The starting design is a 67-residue minibinder that lays two helices against EspC, a type VII secretion protein from Micromonospora. All structures and outcomes here are computed rather than measured, so the predicted effects on binding may be mistaken.

Target sequence: MPPPDGLTEDQLKVATDALRKDAKEWLRWSHTLYTASQTAAGLTLRGGEMCVLSEMIGLPDLYAAVKQQAAELALAGAATFLDVSDALILAARYYDESDQNARQRLTPR

Starting binder: MRRAARRFLERAKDKLEDLSDEATELKEELEEIGDDDGVEELIEVLDEVISVLDELIDAYEEIADEL

Here is the predicted structure of the unmutated complex.
């Protein structure tokens, strides 16, 4: 993704720093969702809790719904937020490489 | 992208609240049955489910507030 026309070196630096800062926030949020997914996935029924009464009230179905609708959804969110973080890092690296190439053309060694 | 993420978190939170309401209804029905040891054990299991759901709801709210 090339930088927009008209950006100065200082403006490009500010933009890439902002991208990296945003990426850190998305990564932190991804980790929070991942931890929540693990907490939900850790719910288990012990053998003594699997009785006729628990089946009559639908407890095993409730546990399955929690694992599917809470654990799996949080994990999918974590993966998505990680992808956003990665995309922001790649964009920042692209701008860094574009800036270095422009400086090399203007200030030969 | 932040607005879409906030909507995802709100939808996910709503689903967890629905599950928490279901678990609470089951707990209230069991409490009407009385003090049987098997019933008390199931109430404790439902309290654990509700506690876990509340933790996830809190996490979703915390992220949404920061977005």
């Amino acid at each position: 993704m090339p930088p927009p026309d008209g950006l100065t070196e200082d403006q490009l630096k500010v933009a890439t720093d902002a991208l990296r800062k945003d990426a850190k926030e998305w990564l932190r949020w991804s980790h929070t969702l991942y931890t929540a997914s693990q907490t939900a996935a850790g719910l288990t029924l012990r053998g003594g809790e699997m009785c006729v009464l628990s089946e009559m009230i639908g407890l095993p179905d409730l546990y399955a719904a929690v694992k599917q609708q809470a654990a799996e959804l949080a994990l999918a969110g974590a993966a998505t937020f990680l992808d956003v973080s990665d995309a922001l890092i790649l964009a920042a690296r692209y701008y860094d490489e574009s800036d270095q190439n422009a400086r090399q053309r203007l200030t030969p060694r | 992208m932040r607005r879409a993420a906030r909507r995802f978190l709100e939808r996910a939170k709503d689903k967890l609240e629905d599950l928490s309401d279901e678990a609470t209804e089951l707990k209230e029905e069991l409490e009407e049955i009385g003090d049987d040891d098997g019933v008390e054990e199931l109430i404790e299991v439902l309290d654990e489910v509700i506690s876990v759901l509340d933790e996830l709801i809190d996490a979703y709210e915390e992220i949404a507030d920061e977005l």

The contact is long and mostly hydrophobic. The binder's first helix runs from the target's Trp26 and Phe81, past Leu73 and Val66, to Ile57. Its second returns by way of the target's Leu53, Tyr63 and Ala36 to Trp29. Near the binder's termini, Arg2 forms salt bridges with the target's Asp22 and Glu25, and Glu66 with the target's Arg28. Every swap below is in the binder, and each round builds on and is compared with the running best, initially this design.

Round 1 makes p.Glu48Pro and p.Leu67Asn, and predicted affinity decreases sharply. Glu48 lay against the target's Leu43, which proline only grazes, and a proline in mid-helix probably strains the backbone. Residue 67 shifts from the target's Trp29 to Trp26. Despite some new contacts along the first helix, binder Arg2 loses its bridge to Asp22 and Ala5 leaves the target's Trp26 and Phe81. Neither swap is kept.

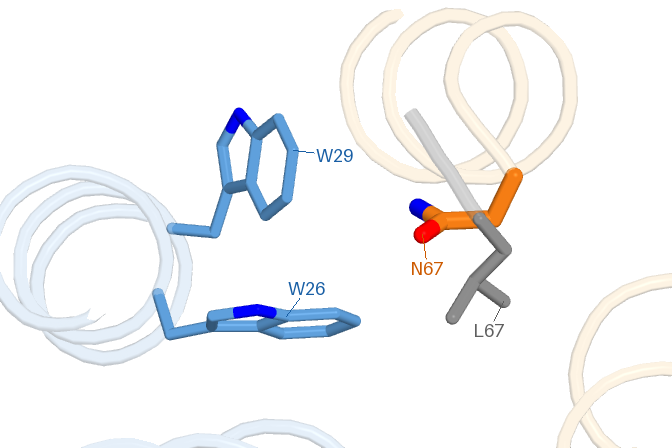
The p.Leu67Asn swap by target Trp26 and Trp29, with the old binder laid onto the new pose (old side chain gray, new one orange, target residues blue). The close-ups each come from a single predicted structure, whose polar contacts are dashed; some don't hold up in repeat predictions, and the text doesn't count them.

With p.Met1Leu and p.Val45Asn in round 2, predicted affinity is essentially unchanged. Leucine covers the target's Trp26 and Val84 as methionine did. On the second helix, Asn45 gives up valine's contacts with the target's Glu49, Leu59 and Tyr63 side chains for hydrogen bonds to the Arg46 backbone and, through its own backbone, to Tyr63. Polar bonds may roughly repay the lost packing. The starting design remains the running best.

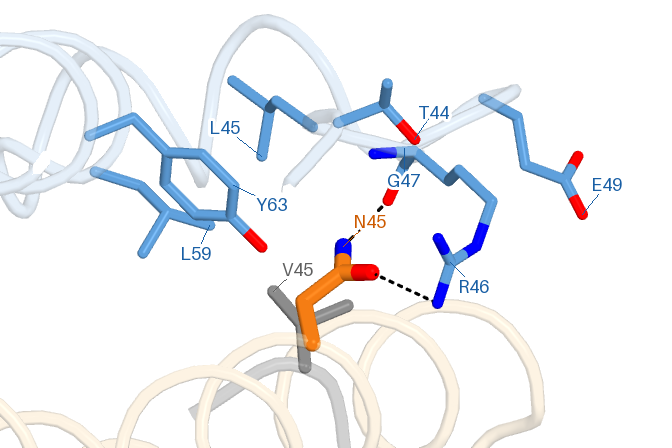
The p.Val45Asn swap with target residues including Arg46, Glu49, Leu59 and Tyr63.

Round 3 pairs p.Met1Phe with p.Glu22Met. Predicted affinity decreases. Phenylalanine keeps the target's Trp26 and Val84 as partners, but Met22, though more hydrophobic than glutamate, only brushes the target's Leu62, on which Glu22 rested. Binder Leu56 also loses the target's Ala40. The added hydrophobicity buys no new contact, and both swaps are dropped.

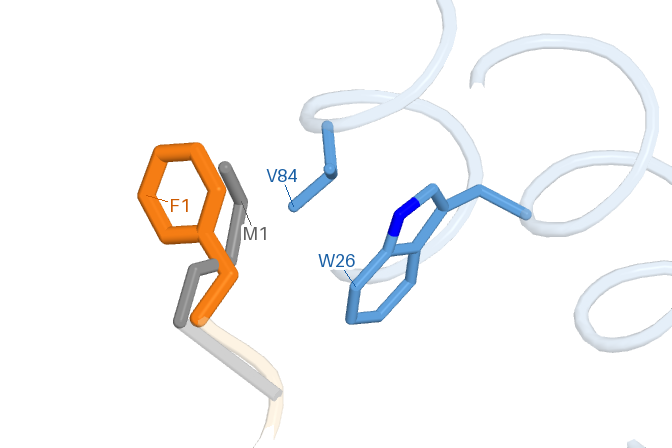
The p.Met1Phe swap beside target Trp26 and Val84.

In round 4, p.Leu16Ile and p.Leu30Glu bring a large decrease in predicted affinity. The complex can no longer be modelled with confidence, so the new contacts are unknown. Leu16 sat on the target's Ala70 and Leu30 on its Ile57. A charge against Ile57 is a plausible cause, though isoleucine's branching could also fit poorly. The pair is discarded.

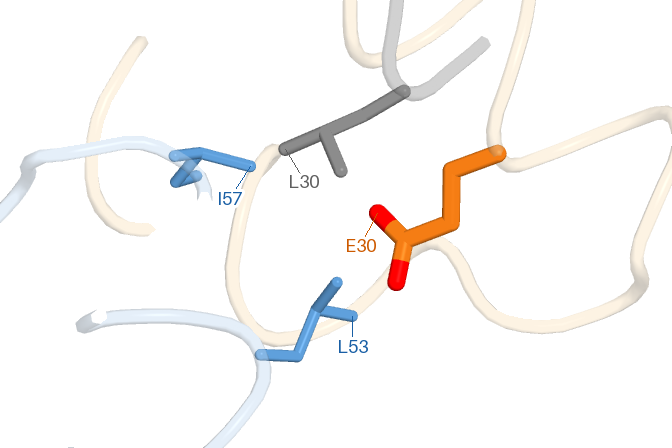
The p.Leu30Glu swap near target Leu53 and Ile57, with the variant laid onto the earlier pose.

Round 5 introduces p.Gly38Glu and p.Tyr60Phe, and predicted affinity increases. Phe60 keeps tyrosine's contact with the target's Leu33 and adds Ala74, suggesting that this nonpolar site suits a ring without a hydroxyl. Residue 38 has no consistent target contact before or after, but replacing glycine may steady the second helix. Either swap could be responsible, and both enter the running best.

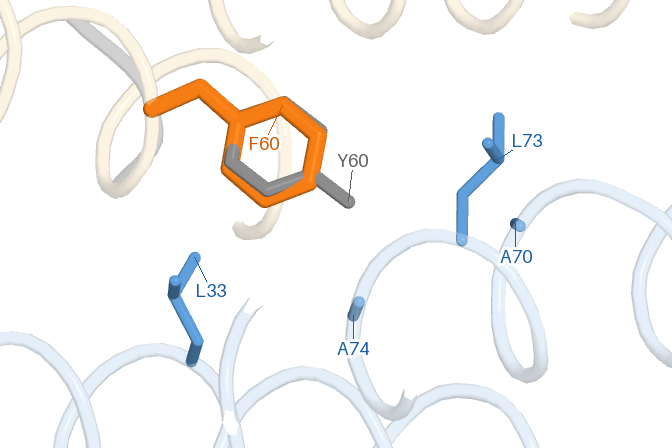
The p.Tyr60Phe swap among target Leu33, Ala70, Leu73 and Ala74.

Round 6 tries p.Leu9Tyr and p.Leu56Phe. Predicted affinity decreases steeply, and no reliable pose emerges. In the running best, Leu9 touches the target's Phe81, while Leu56 faces its Ala36, Ala40 and Ala70. Those alanines put the target's helices close to the binder, so there may be too little room for a ring. Neither swap carries forward.

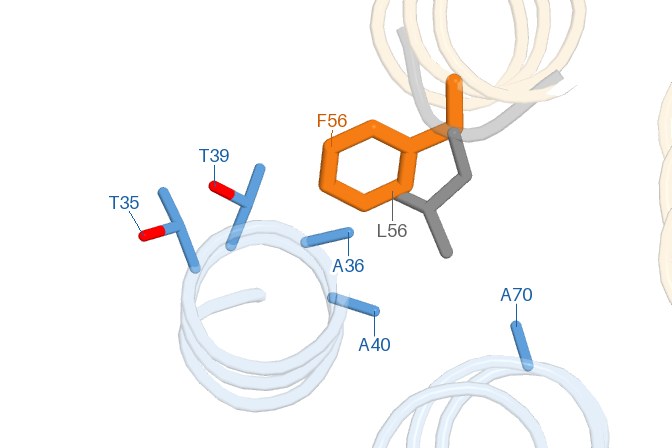
The p.Leu56Phe swap near target Ala36, Thr39, Ala40 and Ala70, with the variant laid onto the earlier pose.

After p.Phe8Arg and p.Ala23Trp in round 7, predicted affinity decreases greatly. Phe8 covered the target's Leu73 and Gly77, whereas arginine finds no stable partner. Trp23 reaches the target's Leu59, Leu62, Tyr63 and Val66, where alanine only skimmed Leu62. Binder Leu16 gains Leu73, but binder Glu22, Leu30 and Val45 each lose a contact, as though the indole wedges that end apart. The running best stands.

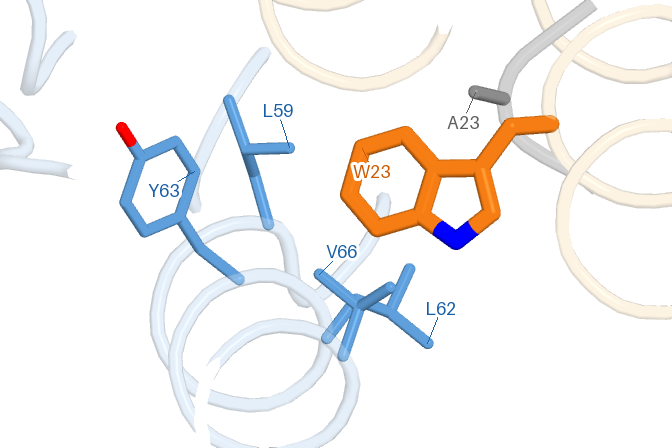
The p.Ala23Trp swap with target Leu59, Leu62, Tyr63 and Val66.

Round 8 changes both ends with p.Arg2His and p.Leu67Ile, and predicted affinity decreases. His2 still lies on the target's Trp26 but, being shorter and mostly uncharged, forms neither of arginine's bridges to Asp22 and Glu25. Ile67 keeps the target's Trp29 and exchanges Trp26 for Phe81. The lost charge pairing is the likelier cost, and both swaps are set aside.

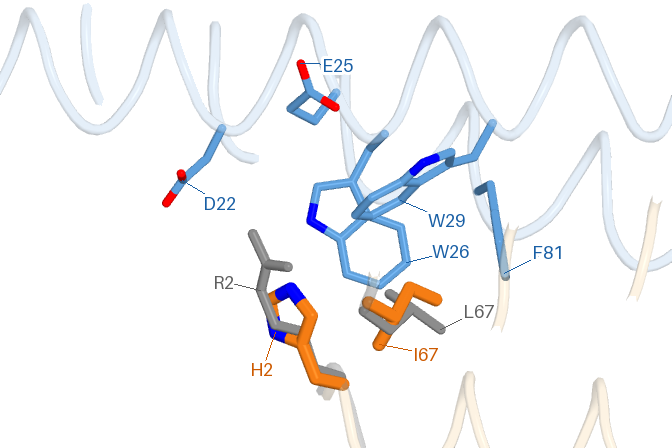
The p.Leu67Ile and p.Arg2His swaps with target Asp22, Glu25, Trp26, Trp29 and Phe81.

For round 9 the swaps are p.Leu30Val and p.Glu66Ile. A large decrease in predicted affinity follows. The shorter Val30 holds the target's Ile57 but no longer reaches Leu53. Ile66 still leans on the target's Trp29, yet cannot make glutamate's hydrogen bond to it or the salt bridge to Arg28. With contacts thinned at both ends of the interface, neither is retained.

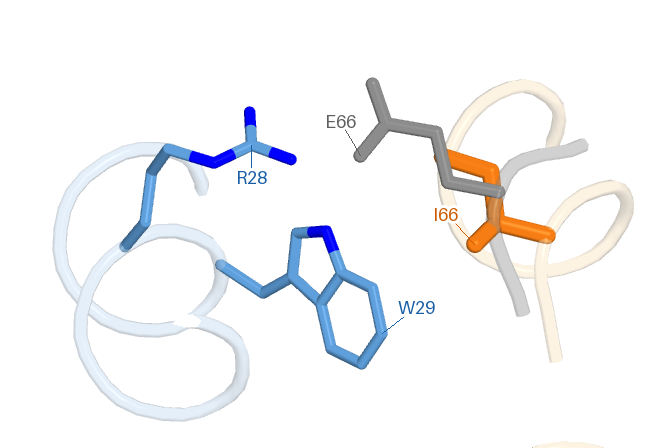
The p.Glu66Ile swap beside target Arg28 and Trp29.

Round 10 combines p.Phe8Tyr and p.Val49Ile, and predicted affinity increases. Tyr8 stays over the target's Gly77, where the absent side chain leaves space for a flat ring, and trades packing on Leu73 for a hydrogen bond to its backbone. Residue 49, now slightly larger, moves from the target's Tyr63 to Val66. Binder Leu9 gains the target's Leu33 and Leu56 gains Thr39, while Val45 loses Tyr63. Both swaps join the running best, their shares of the gain unresolved.

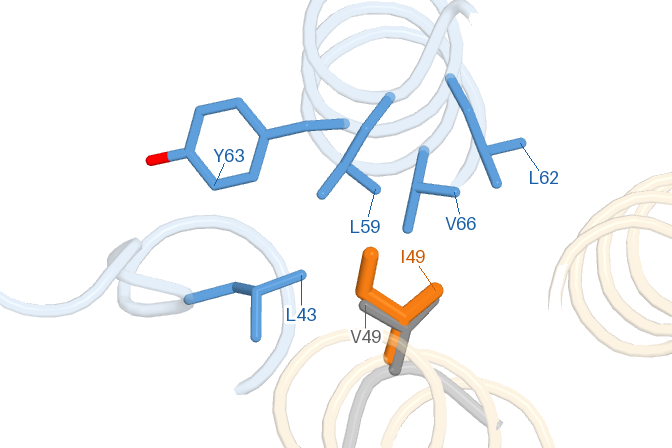
The p.Val49Ile swap among target Leu43, Leu59, Leu62, Tyr63 and Val66.

Round 11 applies p.Met1Phe with p.Glu44Asp. Predicted affinity decreases markedly. Phe1 again meets the target's Trp26 and Val84. Glu44 had a salt bridge to Arg46 in the target's loop, which the shorter aspartate apparently cannot reach. That may be the cost, but phenylalanine has now appeared twice with a predicted loss and could contribute. Both are dropped.

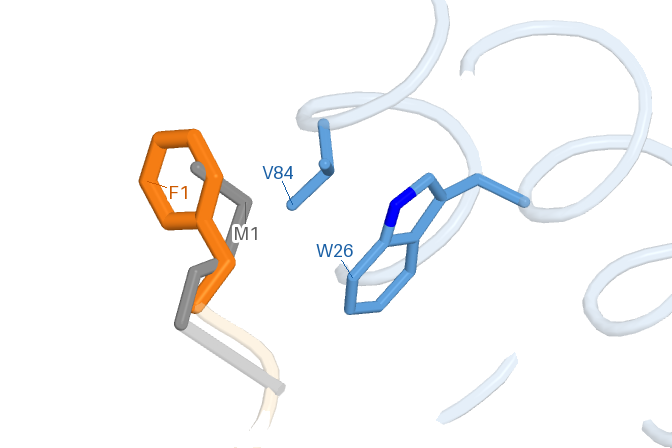
The p.Met1Phe swap against target Trp26 and Val84.

When round 12 makes p.Glu66Met and p.Leu67Phe, predicted affinity decreases by a wide margin. Phe67 touches the target's Trp26 and Trp29, just as leucine did. Met66 stays on Trp29 but forfeits the hydrogen bond and the bridge to the target's Arg28, and binder Arg2 loses Asp22 as well. Together with round 9, this suggests that packing cannot replace the carboxylate at 66. The running best is unchanged.

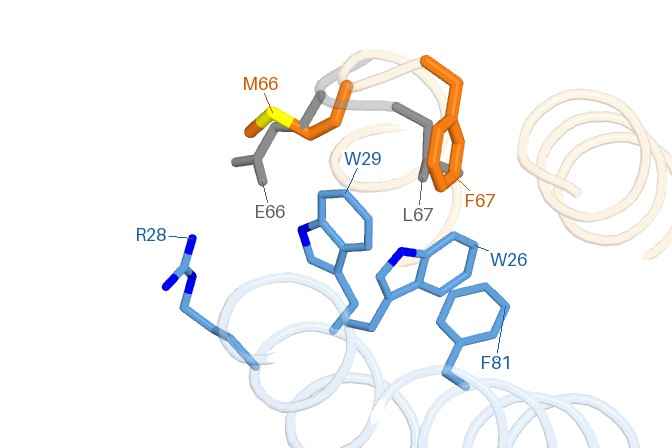
The p.Leu67Phe and p.Glu66Met swaps with target Trp26, Arg28, Trp29 and Phe81.

Round 13 brings p.Arg2Val and p.Leu42Tyr, with a steep decrease in predicted affinity. Arg2 bridged to the target's Asp22 and lay along Trp26 and Trp29, while valine manages only a light touch on Trp26. Tyr42 adds the target's Leu59 to Leu53 and Ser54, but binder Leu30 loses Leu53, perhaps crowded out. At the other end, Tyr8 gains packing and Leu9 loses it. Neither swap stays.

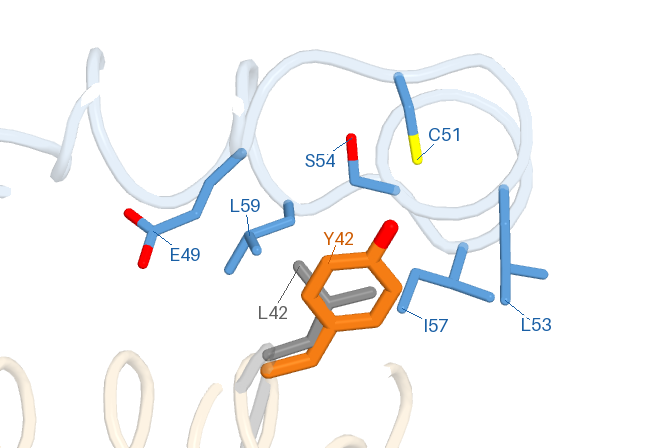
The p.Leu42Tyr swap with target residues including Leu53, Ser54, Ile57 and Leu59.

In round 14, the binder takes p.Met1Thr and p.Glu41Asp. Predicted affinity decreases. Threonine hardly reaches the target's Trp26 and leaves Val84, seemingly too short and polar for the patch methionine covered. Asp41 escapes the like-charge approach of Glu41 to the target's Glu49 and just grazes Arg46, but any relief is not enough. The pair is not carried forward.

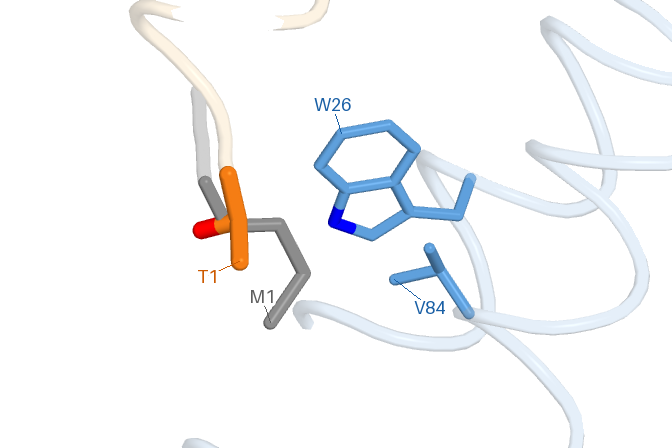
The p.Met1Thr swap near target Trp26 and Val84.

Round 15 enlarges two side chains through p.Leu42Phe and p.Phe60Trp. Predicted affinity decreases heavily, leaving no trustworthy model of the complex. Leu42 had fitted against the target's Leu53 and Ser54, and Phe60 against Leu33 and Ala74. Either site may be overfilled, and both rings tried at 42 have accompanied large predicted losses. The swaps are discarded.

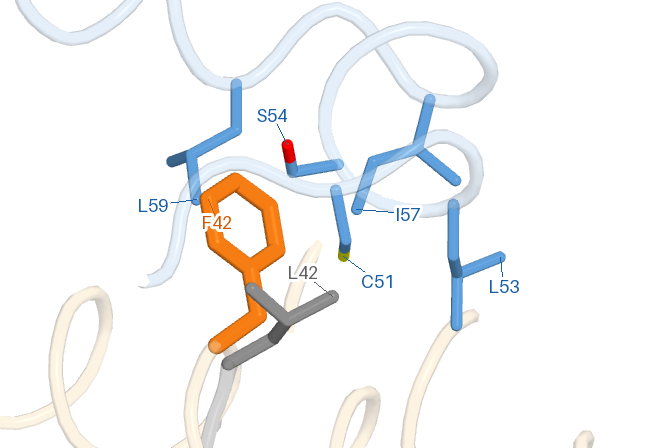
The p.Leu42Phe swap near target Leu53, Ser54, Ile57 and Leu59, with the variant laid onto the earlier pose.

Round 16 makes p.Val45Asp and p.Leu56Val, and predicted affinity increases. Asp45 leaves the target's Leu59, keeps its Leu45, and hydrogen-bonds to the loop backbone at Arg46 and Gly47, whose amides suit a carboxylate. Val56 retains only the target's Ala36, giving up Thr39, Ala40 and Ala70. Its smaller size may let the binder settle closer, since Leu16 gains the target's Gln69 and Leu73, and Leu19 gains Ala65. Binder Glu48 loses a bridge to Arg46 and Glu38 a contact with Leu53. Both swaps are kept, though neither is tested alone.

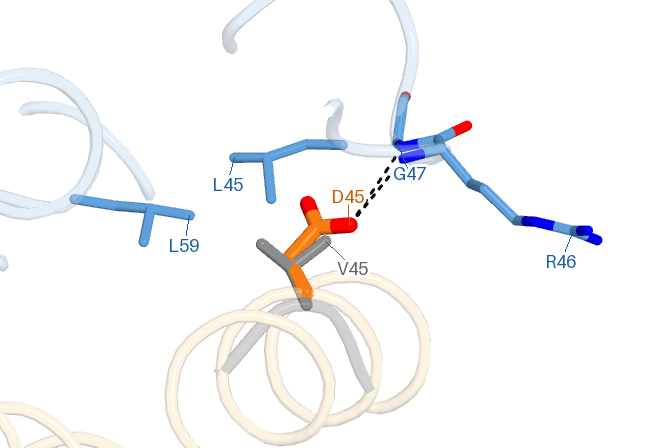
The p.Val45Asp swap with target Leu45, Arg46, Gly47 and Leu59.

This design is the overall best, carrying p.Phe8Tyr, p.Gly38Glu, p.Val45Asp, p.Val49Ile, p.Leu56Val and p.Tyr60Phe. Its interface is modelled with confidence, and its predicted affinity is far above that of the start.

Final binder: MRRAARRYLERAKDKLEDLSDEATELKEELEEIGDDDEVEELIEDLDEIISVLDEVIDAFEEIADEL

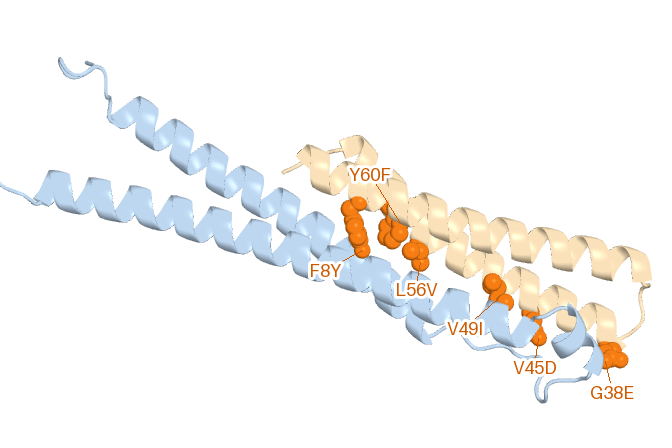
The whole final complex, with the target pale blue, the binder pale orange and the side chains that differ from the start as orange spheres.

For this target, the predictions favor a closely fitted hydrophobic face with a few polar anchors, although paired swaps make each preference an inference. Binder leucines at 16, 19, 30 and 42, with Ile49 and Ile63, line the contact. Position 1 suits methionine or leucine against the target's Trp26 and Val84. Position 8 favors a ring over the target's Gly77, with tyrosine able to bond to the Leu73 backbone, and position 60 favors phenylalanine against Leu33 and Ala74. Position 56, facing the target's Ala36, suits a modest aliphatic side chain.

The favored anchors are binder Arg2 at the target's Asp22, Glu66 at its Arg28 and Trp29, and Asp45 at the backbone of its Arg46 and Gly47. The predictions argue against removing the charges at 2 and 66, shortening Glu44, putting charge at 8 or 30, or placing proline within the second helix. They also disfavor extra bulk: rings at 9, 23, 42 and 56, and tryptophan at 60, all accompany large decreases in predicted affinity.